Nanobody binding to a DUF7344 domain-containing protein from Haloprofundus

The nanobody covers a mostly helical surface of its target, a DUF7344 domain-containing protein from Haloprofundus. Acidic side chains lie there alongside tryptophans and smaller nonpolar residues, and loops add arginines and a proline. The structures and binding outcomes described here all come from computation, and none has been measured.

Target sequence: MTHDDTRTTEAIPPRVQLNGVFVTLASTTRRWLLLDLIERSPREERTVSEELAAVWGVDRGRVQTQLRHVHLPKLVAAGYVQWDETTGEIRRGPALSEVEPVLQLLDDNADSLPGRWP

Starting nanobody: QVQLVESGGGVVQTGDSLMLSCTVSGHIPGFHVNGWFRQTPRKQREFVAAILSYNDKTIYGNSVKGRFTVSRDNAKNMVYLRMNSLKPEDTAVYFCAVIRFFDLSMPSPDVWDYWGQGTQVTVSS

Computed backbone of the complex, before any changes:
């Protein structure tokens, strides 16, 4: 009985629910950062904060606080991003390839989405 | 494939107005910046104006501020540069350009991803 495995059966990676993917993507900041990292990894946290602050016309320190305390922790927990909190380096995480098709589908169909994309 | 084609250049007199157009084709990420540069012989390309796609914020080079206006028509995939009160020193080849993601060094031509071929504007005395 060597393989009862248990096998069972599933080899599917966690099908993390699709709800979890959409919850993680329910932020313009997180969608922008993931799209950016797909093309320009690695990035530096300070530079990203300055760019977003300039685009949105808001204070860089506030953007940086939100990145460090809200957005990056969520992206790291989902496996989409690796973040070195000491150096500020942000790079693609091991699960980014799982969400990239969803981002690409939305980006390719942006004209059909409500509001501005991302 | 992103392609940029400028039009509207020509010869005008000092004090005239002229509008340049740039047709943008191909897919570009949603936070891109559209811009205009100009170049005279033997000089590097000079930043003229930019407009951010996300919120239509505009940025101008100091030599054109108050005289030039950049705008977009997203439905037509067009970017415009309206040039008023033209002077002989505005004579140059004007290029439209796109940077795919906003970059703090964007007045530098080196960070721009796509360029048109340019259109000549000549301002006579």
């Amino acid at each position: 009985m060597t393989h009862d495995d248990t096998r069972t059966t599933e080899a599917i990676p966690p099908r993390v629910q699709l709800n979890g993917v959409f919850v993680t993507l329910a932020s313009t900041t997180r969608r922008w950062l993931l799209l950016d990292l797909i093309e320009r990894s690695p990035r530096e946290e300070r530079t990203v904060s300055e760019e977003l602050a300039a685009v949105w016309g808001v204070d860089r320190g506030r953007v940086q606080t939100q990145l460090r305390h809200v957005h990056l922790p969520k992206l790291v927990a989902a496996g989409y991003v690796q973040w070195d909190e000491t150096t500020g380096e942000i790079r693609r995480g091991p699960a980014l390839s799982e969400v990239e098709p969803v981002l690409q589908l939305l980006d390719d169909n942006a004209d059909s989405l409500p509001g501005r994309w991302p | 494939q992103v392609q940029l084609v400028e039009s509207g250049g020509g010869v005008v007199q000092t004090g005239d107005s002229l509008m340049l157009s740039c047709t943008v084709s191909g897919h570009i990420p949603g936070f891109h910046v559209n811009g205009w540069f100009r170049q005279t012989p033997r000089k590097q390309r000079e930043f003229v104006a930019a407009i951010l796609s996300y919120n239509d914020k505009t940025i101008y080079g100091n030599s054109v501020k108050g005289r030039f206006t950049v705008s977009r028509d997203n439905a037509k995939n067009m970017v415009y540069l309206r040039m008023n009160s033209l002077k002989p020193e505005d004579t140059a080849v004007y290029f439209c350009a796109v940077i795919r993601f906003f970059d703090l060094s964007m007045p530098s031509p080196d960070v721009w991803d796509y360029w048109g071929q340019g259109t000549q504007v000549t301002v006579s005395s």

Numbering runs sequentially along each chain, not by an antibody scheme. In the binder's CDR1, H27 meets target D107, and F31 rests on target W32 and P118. In CDR2, binder L52, Y54, N55 and K57 cover target A54 to W56, with Y54 also reaching target R116. CDR3, from R100 to L104, spans the target segments L35 to R40 and E50 to V55. Each candidate is built on and compared with the reference, the best design so far, which is initially the starting nanobody.

With F101Y/F102Y, the binder is predicted to bind far less tightly. In the reference, binder F101 lies against target L35, D36, E39 and R40, and binder F102 against target E51, A54 and V55. Each replacement adds a hydroxyl that needs room and a hydrogen-bonding partner. The candidate cannot be placed reliably on the target, so the fate of either ring is unknown.

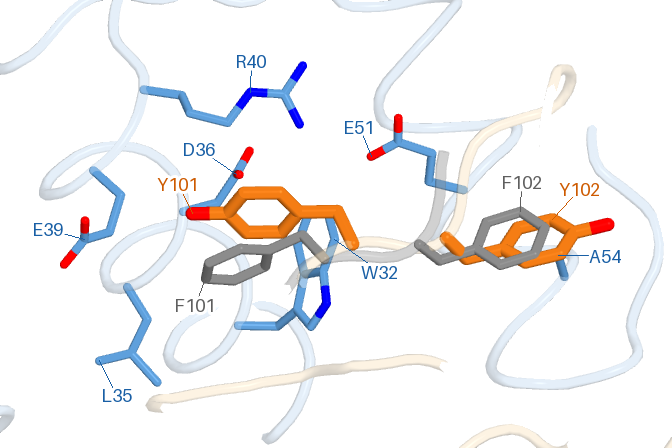
F101Y/F102Y is shown with old side chains in gray, new ones in orange, and target residues including L35, E39, R40 and E51 in blue. Here and below, any dashes link polar atoms that lie close in one sampled model; the text goes by what most predictions agree on, which may be fewer bonds.

Within the binder, F102Y alone sharply decreases predicted affinity. The fit against target E51, A54 and V55 gives way to an uncertain binding mode, so this hydroxyl is enough to cause a large loss. The site may be too tight or too nonpolar for it. The effect of F101Y alone remains unknown.

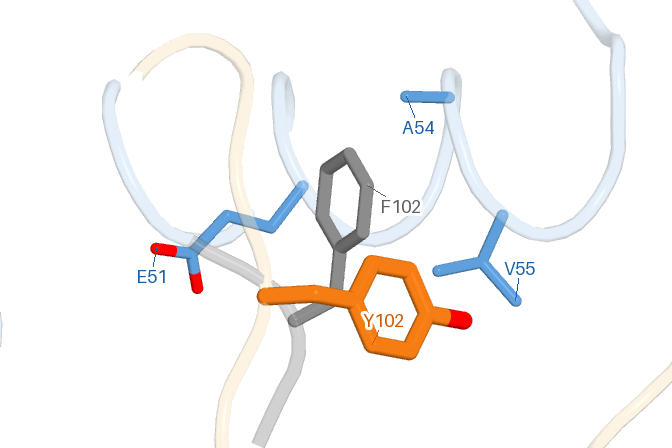
F102Y is overlaid on the reference pose beside target E51, A54 and V55.

F102L leaves the nanobody a weaker binder in the prediction. Leucine still touches target E51, and its backbone hydrogen-bonds to target R40, but it no longer reaches target A54 and V55. An unfavorable approach of binder D103 to target E51 also disappears. The lost nonpolar contact seems to outweigh these gains.

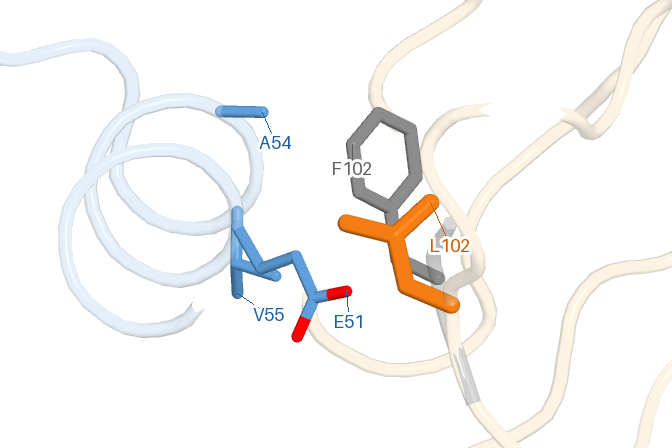
F102L is shown with target E51, A54 and V55.

Between H27N/F102A and the reference, the predicted advantage goes to the reference by a wide margin. Binder H27 both rests against and hydrogen-bonds to target D107, while alanine at binder position 102 removes the ring that covers target A54 and V55. The candidate has no dependable placement, and the loss cannot be divided between the replacements.

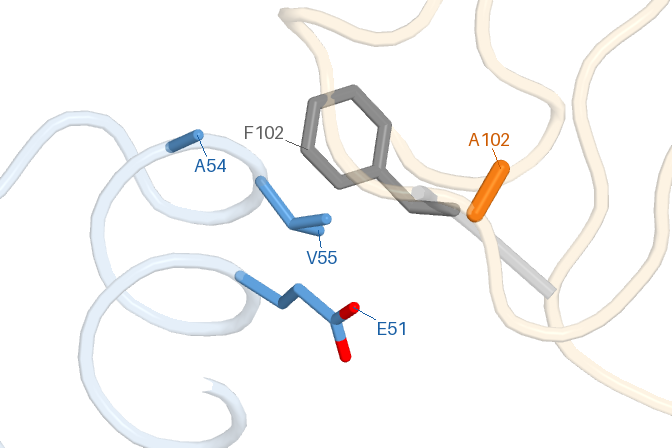
F102A is overlaid on the reference pose near target E51, A54 and V55.

With F31L/F102H, the binder is expected to hold the target much less tightly. Leucine replaces the ring beside target W32 and P118, and histidine brings a smaller, polar ring to the patch around target V55. That polarity may be a poor match, but the modelled complex is too uncertain to show it, and F31L cannot be judged separately.

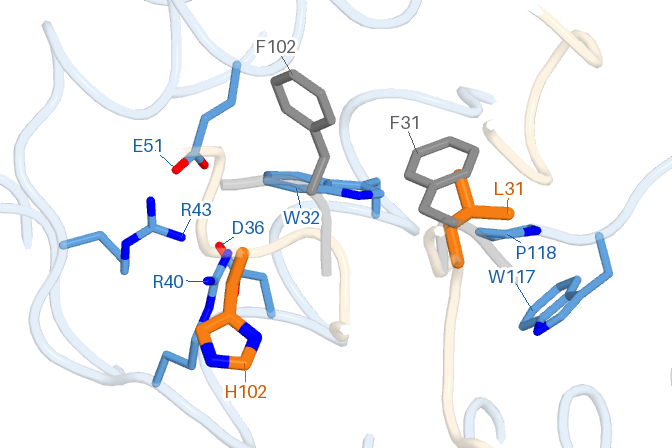
F31L/F102H is overlaid on the reference pose among target residues including W32, R40, E51 and P118.

The F31I/F102D replacements greatly reduce computed affinity, and no clear binding mode emerges. Aspartate at binder position 102 would remove nonpolar contact and put a negative charge near target E51, a plausible cause of the loss. Any effect of isoleucine beside target W32 and P118 is obscured by the pairing.

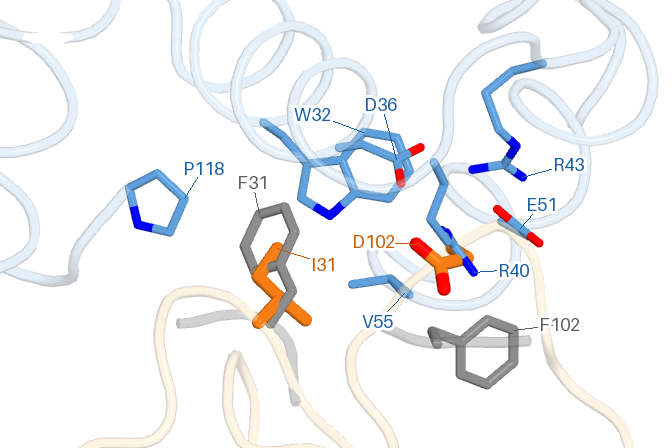
F31I/F102D is overlaid on the reference pose near target W32, E51, V55 and P118.

K57D/R100A leaves a much weaker predicted binder. In the reference, binder K57 hydrogen-bonds to the backbone of target A54, and binder R100 forms a salt bridge with target E39. The candidate's position on the target is unresolved. Removing both positive charges and adding a negative one probably suits this acidic surface poorly, though neither replacement is isolated.

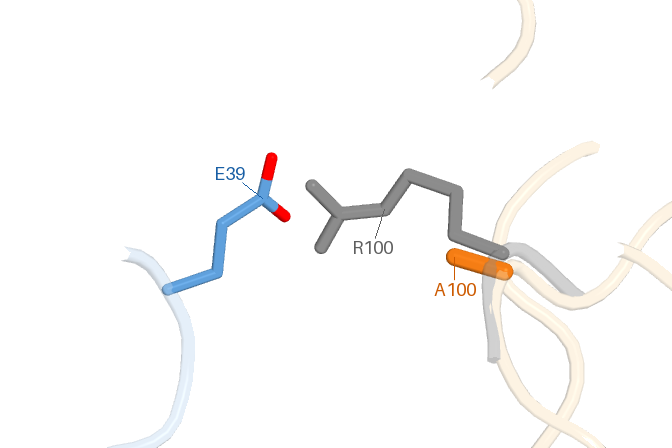
R100A is overlaid on the reference pose beside target E39.

Comparing L52I/D103N with the reference, the advantage in predicted binding goes to the candidate. Binder I52 rests on target V55, as the leucine does. Binder D103 holds a negative charge close to target E51, whereas the neutral N103 only grazes target R40 and E51. Relief of repulsion is the likeliest explanation, although a contribution from isoleucine cannot be excluded. Both replacements are carried forward in the new reference.

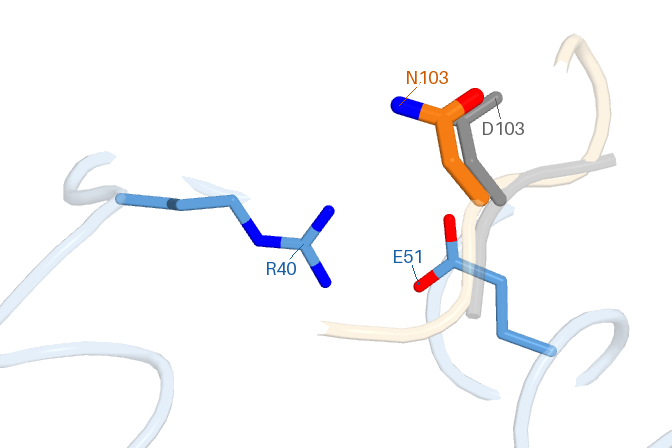
D103N is shown with target R40 and E51.

With Y54L/N55W, modelled binding is far weaker. Binder Y54 in the current reference nestles among target T28, W56, R116 and W117. Leucine keeps the backbone hydrogen bond to target R116 but lies only against target W56. At binder position 55, tryptophan trades a hydrogen bond to the backbone of target V55 for contact with target V55 and W56. Binder D56 also gains a salt bridge to target R116. The new contacts apparently do not repay the combined loss of the tyrosine's broad fit and the asparagine's hydrogen bond.

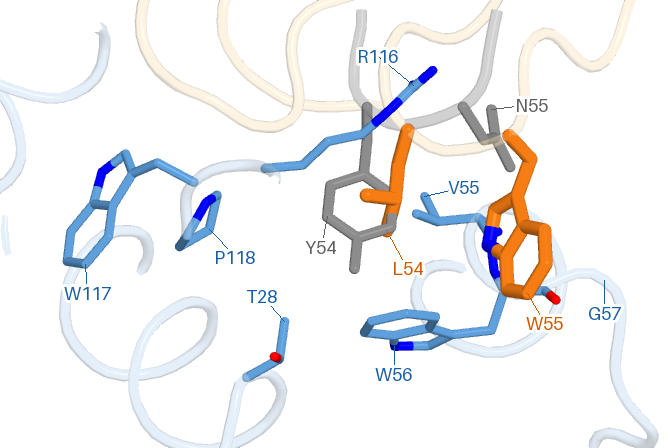
Y54L/N55W is shown among target residues including T28, V55, W56, R116 and W117.

Within the binder, H27F/F101L greatly lowers predicted affinity. Phenylalanine cannot reproduce the histidine's hydrogen bond to target D107, and leucine offers less surface to target L35, D36, E39 and R40. Either could matter, but the candidate has no trustworthy pose to distinguish them.

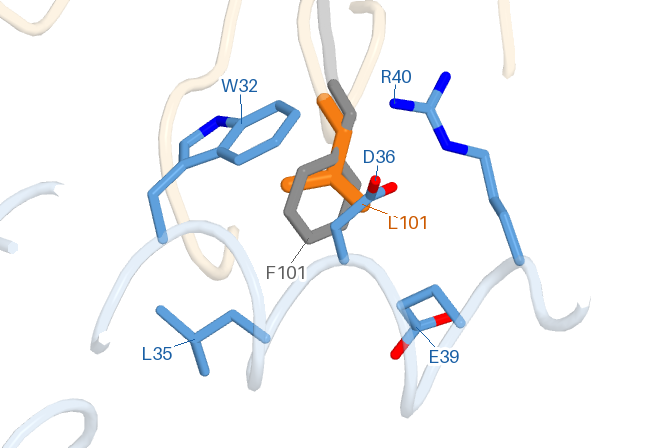
F101L is shown with target W32, L35, D36, E39 and R40.

F31T makes the nanobody a much stronger binder in the prediction. Threonine keeps the contacts with target W32 and P118, and binder Y54 now also reaches target W32. One reading is that the smaller side chain lets the tyrosine settle more fully against the target while still filling its own site. F31T joins L52I/D103N in the reference.

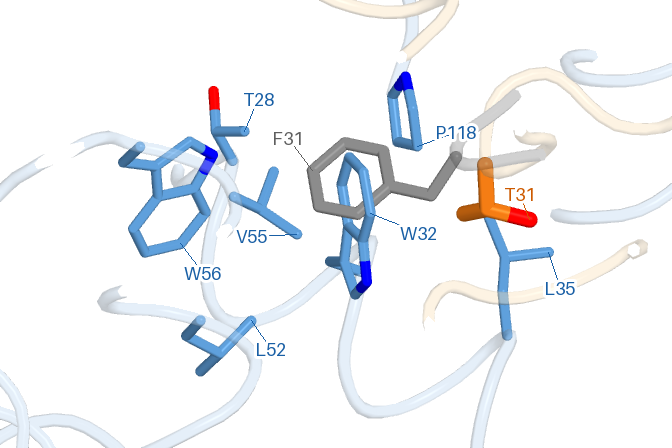
F31T is shown among target residues including T28, W32, W56 and P118.

Between R100W/L104I and the reference, computed binding favors the reference. Tryptophan touches target E39 but cannot form the arginine's salt bridge. Binder L104 lies against target E50 and E51, whereas I104 instead makes a backbone hydrogen bond to target E51. The cost may come from the lost charge pairing, the lost side-chain contact or both.

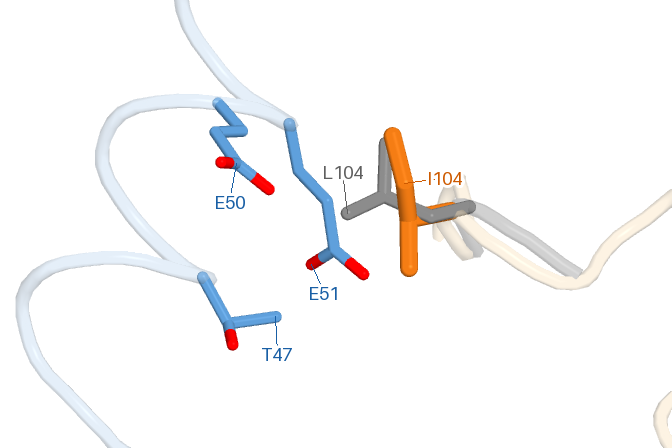
L104I is shown with target T47, E50 and E51.

With F102N/L104R, the binder is predicted to bind much less tightly. The nonpolar side chains that cover target E50, E51, A54 and V55 both become polar, and the candidate cannot be positioned with confidence. Arginine might seem a natural partner for the glutamates, but any benefit is insufficient in combination with F102N.

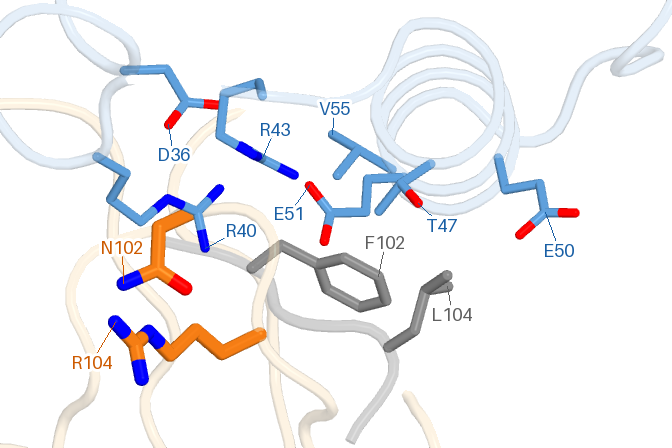
F102N/L104R is overlaid on the reference pose near target R40, E50, E51 and V55.

Made in the current reference, F102L sharply decreases expected affinity. As before, leucine keeps target E51 and gains a backbone hydrogen bond to target R40 while giving up target A54 and V55. The penalty is larger than in the starting nanobody, perhaps because binder position 103 is already neutral and there is no repulsion left to relieve.

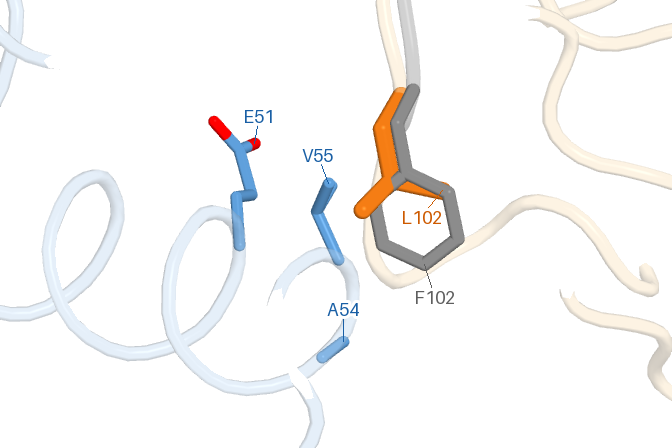
F102L is shown beside target E51, A54 and V55.

P29T/T31S leaves a far weaker binder by prediction. Binder P29 only brushes target D107, and T29 is similarly loose against target D107 and W117. Binder S31 merely skims target W32, W56, W117 and P118, where T31 sits firmly on W32 and P118. Binder G30 loses its backbone hydrogen bond to target D107, and binder Y54 exchanges target T28 and W32 for V55, while binder F101 picks up target W32. Losing the proline's rigidity or the threonine's methyl group could each explain this rearrangement.

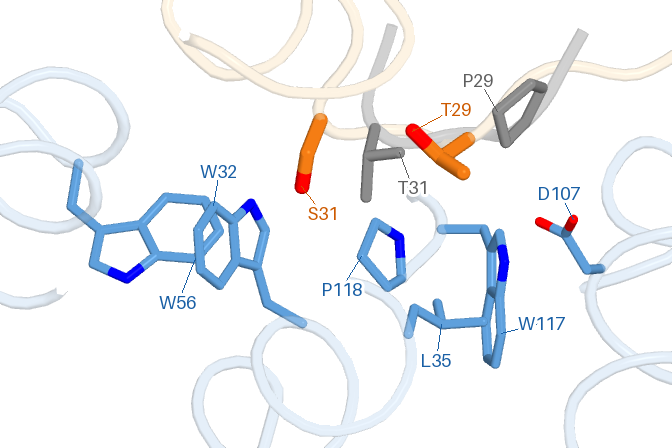
P29T/T31S is shown among target residues including W32, D107, W117 and P118.

The best design overall carries F31T/L52I/D103N. It is predicted to bind far better than the starting nanobody, and its interface is modelled with confidence.

Final nanobody: QVQLVESGGGVVQTGDSLMLSCTVSGHIPGTHVNGWFRQTPRKQREFVAAIISYNDKTIYGNSVKGRFTVSRDNAKNMVYLRMNSLKPEDTAVYFCAVIRFFNLSMPSPDVWDYWGQGTQVTVSS

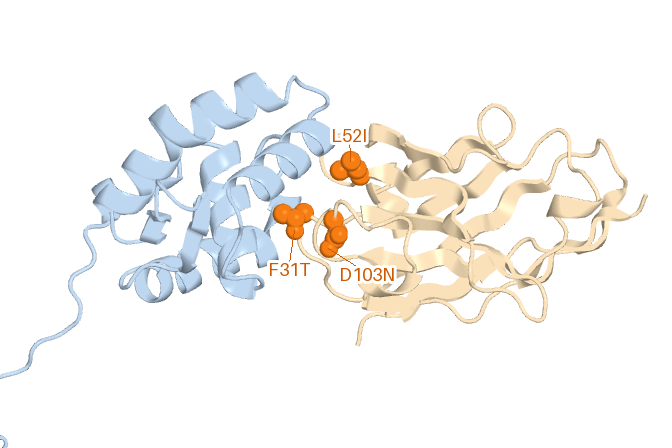
The final complex is shown with the target in pale blue, the binder in pale orange and the F31T/L52I/D103N side chains as orange spheres.

In CDR3, the predictions favor phenylalanine at binder position 102, covering target E51, A54 and V55. Tyrosine and leucine each fall short there, so neither an aromatic ring nor a nonpolar side chain is sufficient in itself. Paired replacements give less direct support for keeping binder F101 against target L35 to R40 and binder L104 against target E50 and E51. They also point to positive side chains at binder positions 57 and 100, the latter paired with target E39, and a neutral one at binder position 103.

In CDR1 and CDR2, the predictions favor a compact threonine at binder position 31 and a broad tyrosine at 54, which share target W32 and P118, with a nonpolar residue at binder position 52 on target V55. The favored design also has hydrogen bonds from binder H27 and G30 to target D107, and from binder N55 to the backbone of target V55. On this evidence, it is best to avoid negative charge near the target's glutamates, polar groups at binder position 102, and trading close side-chain fit for a new hydrogen bond or salt bridge.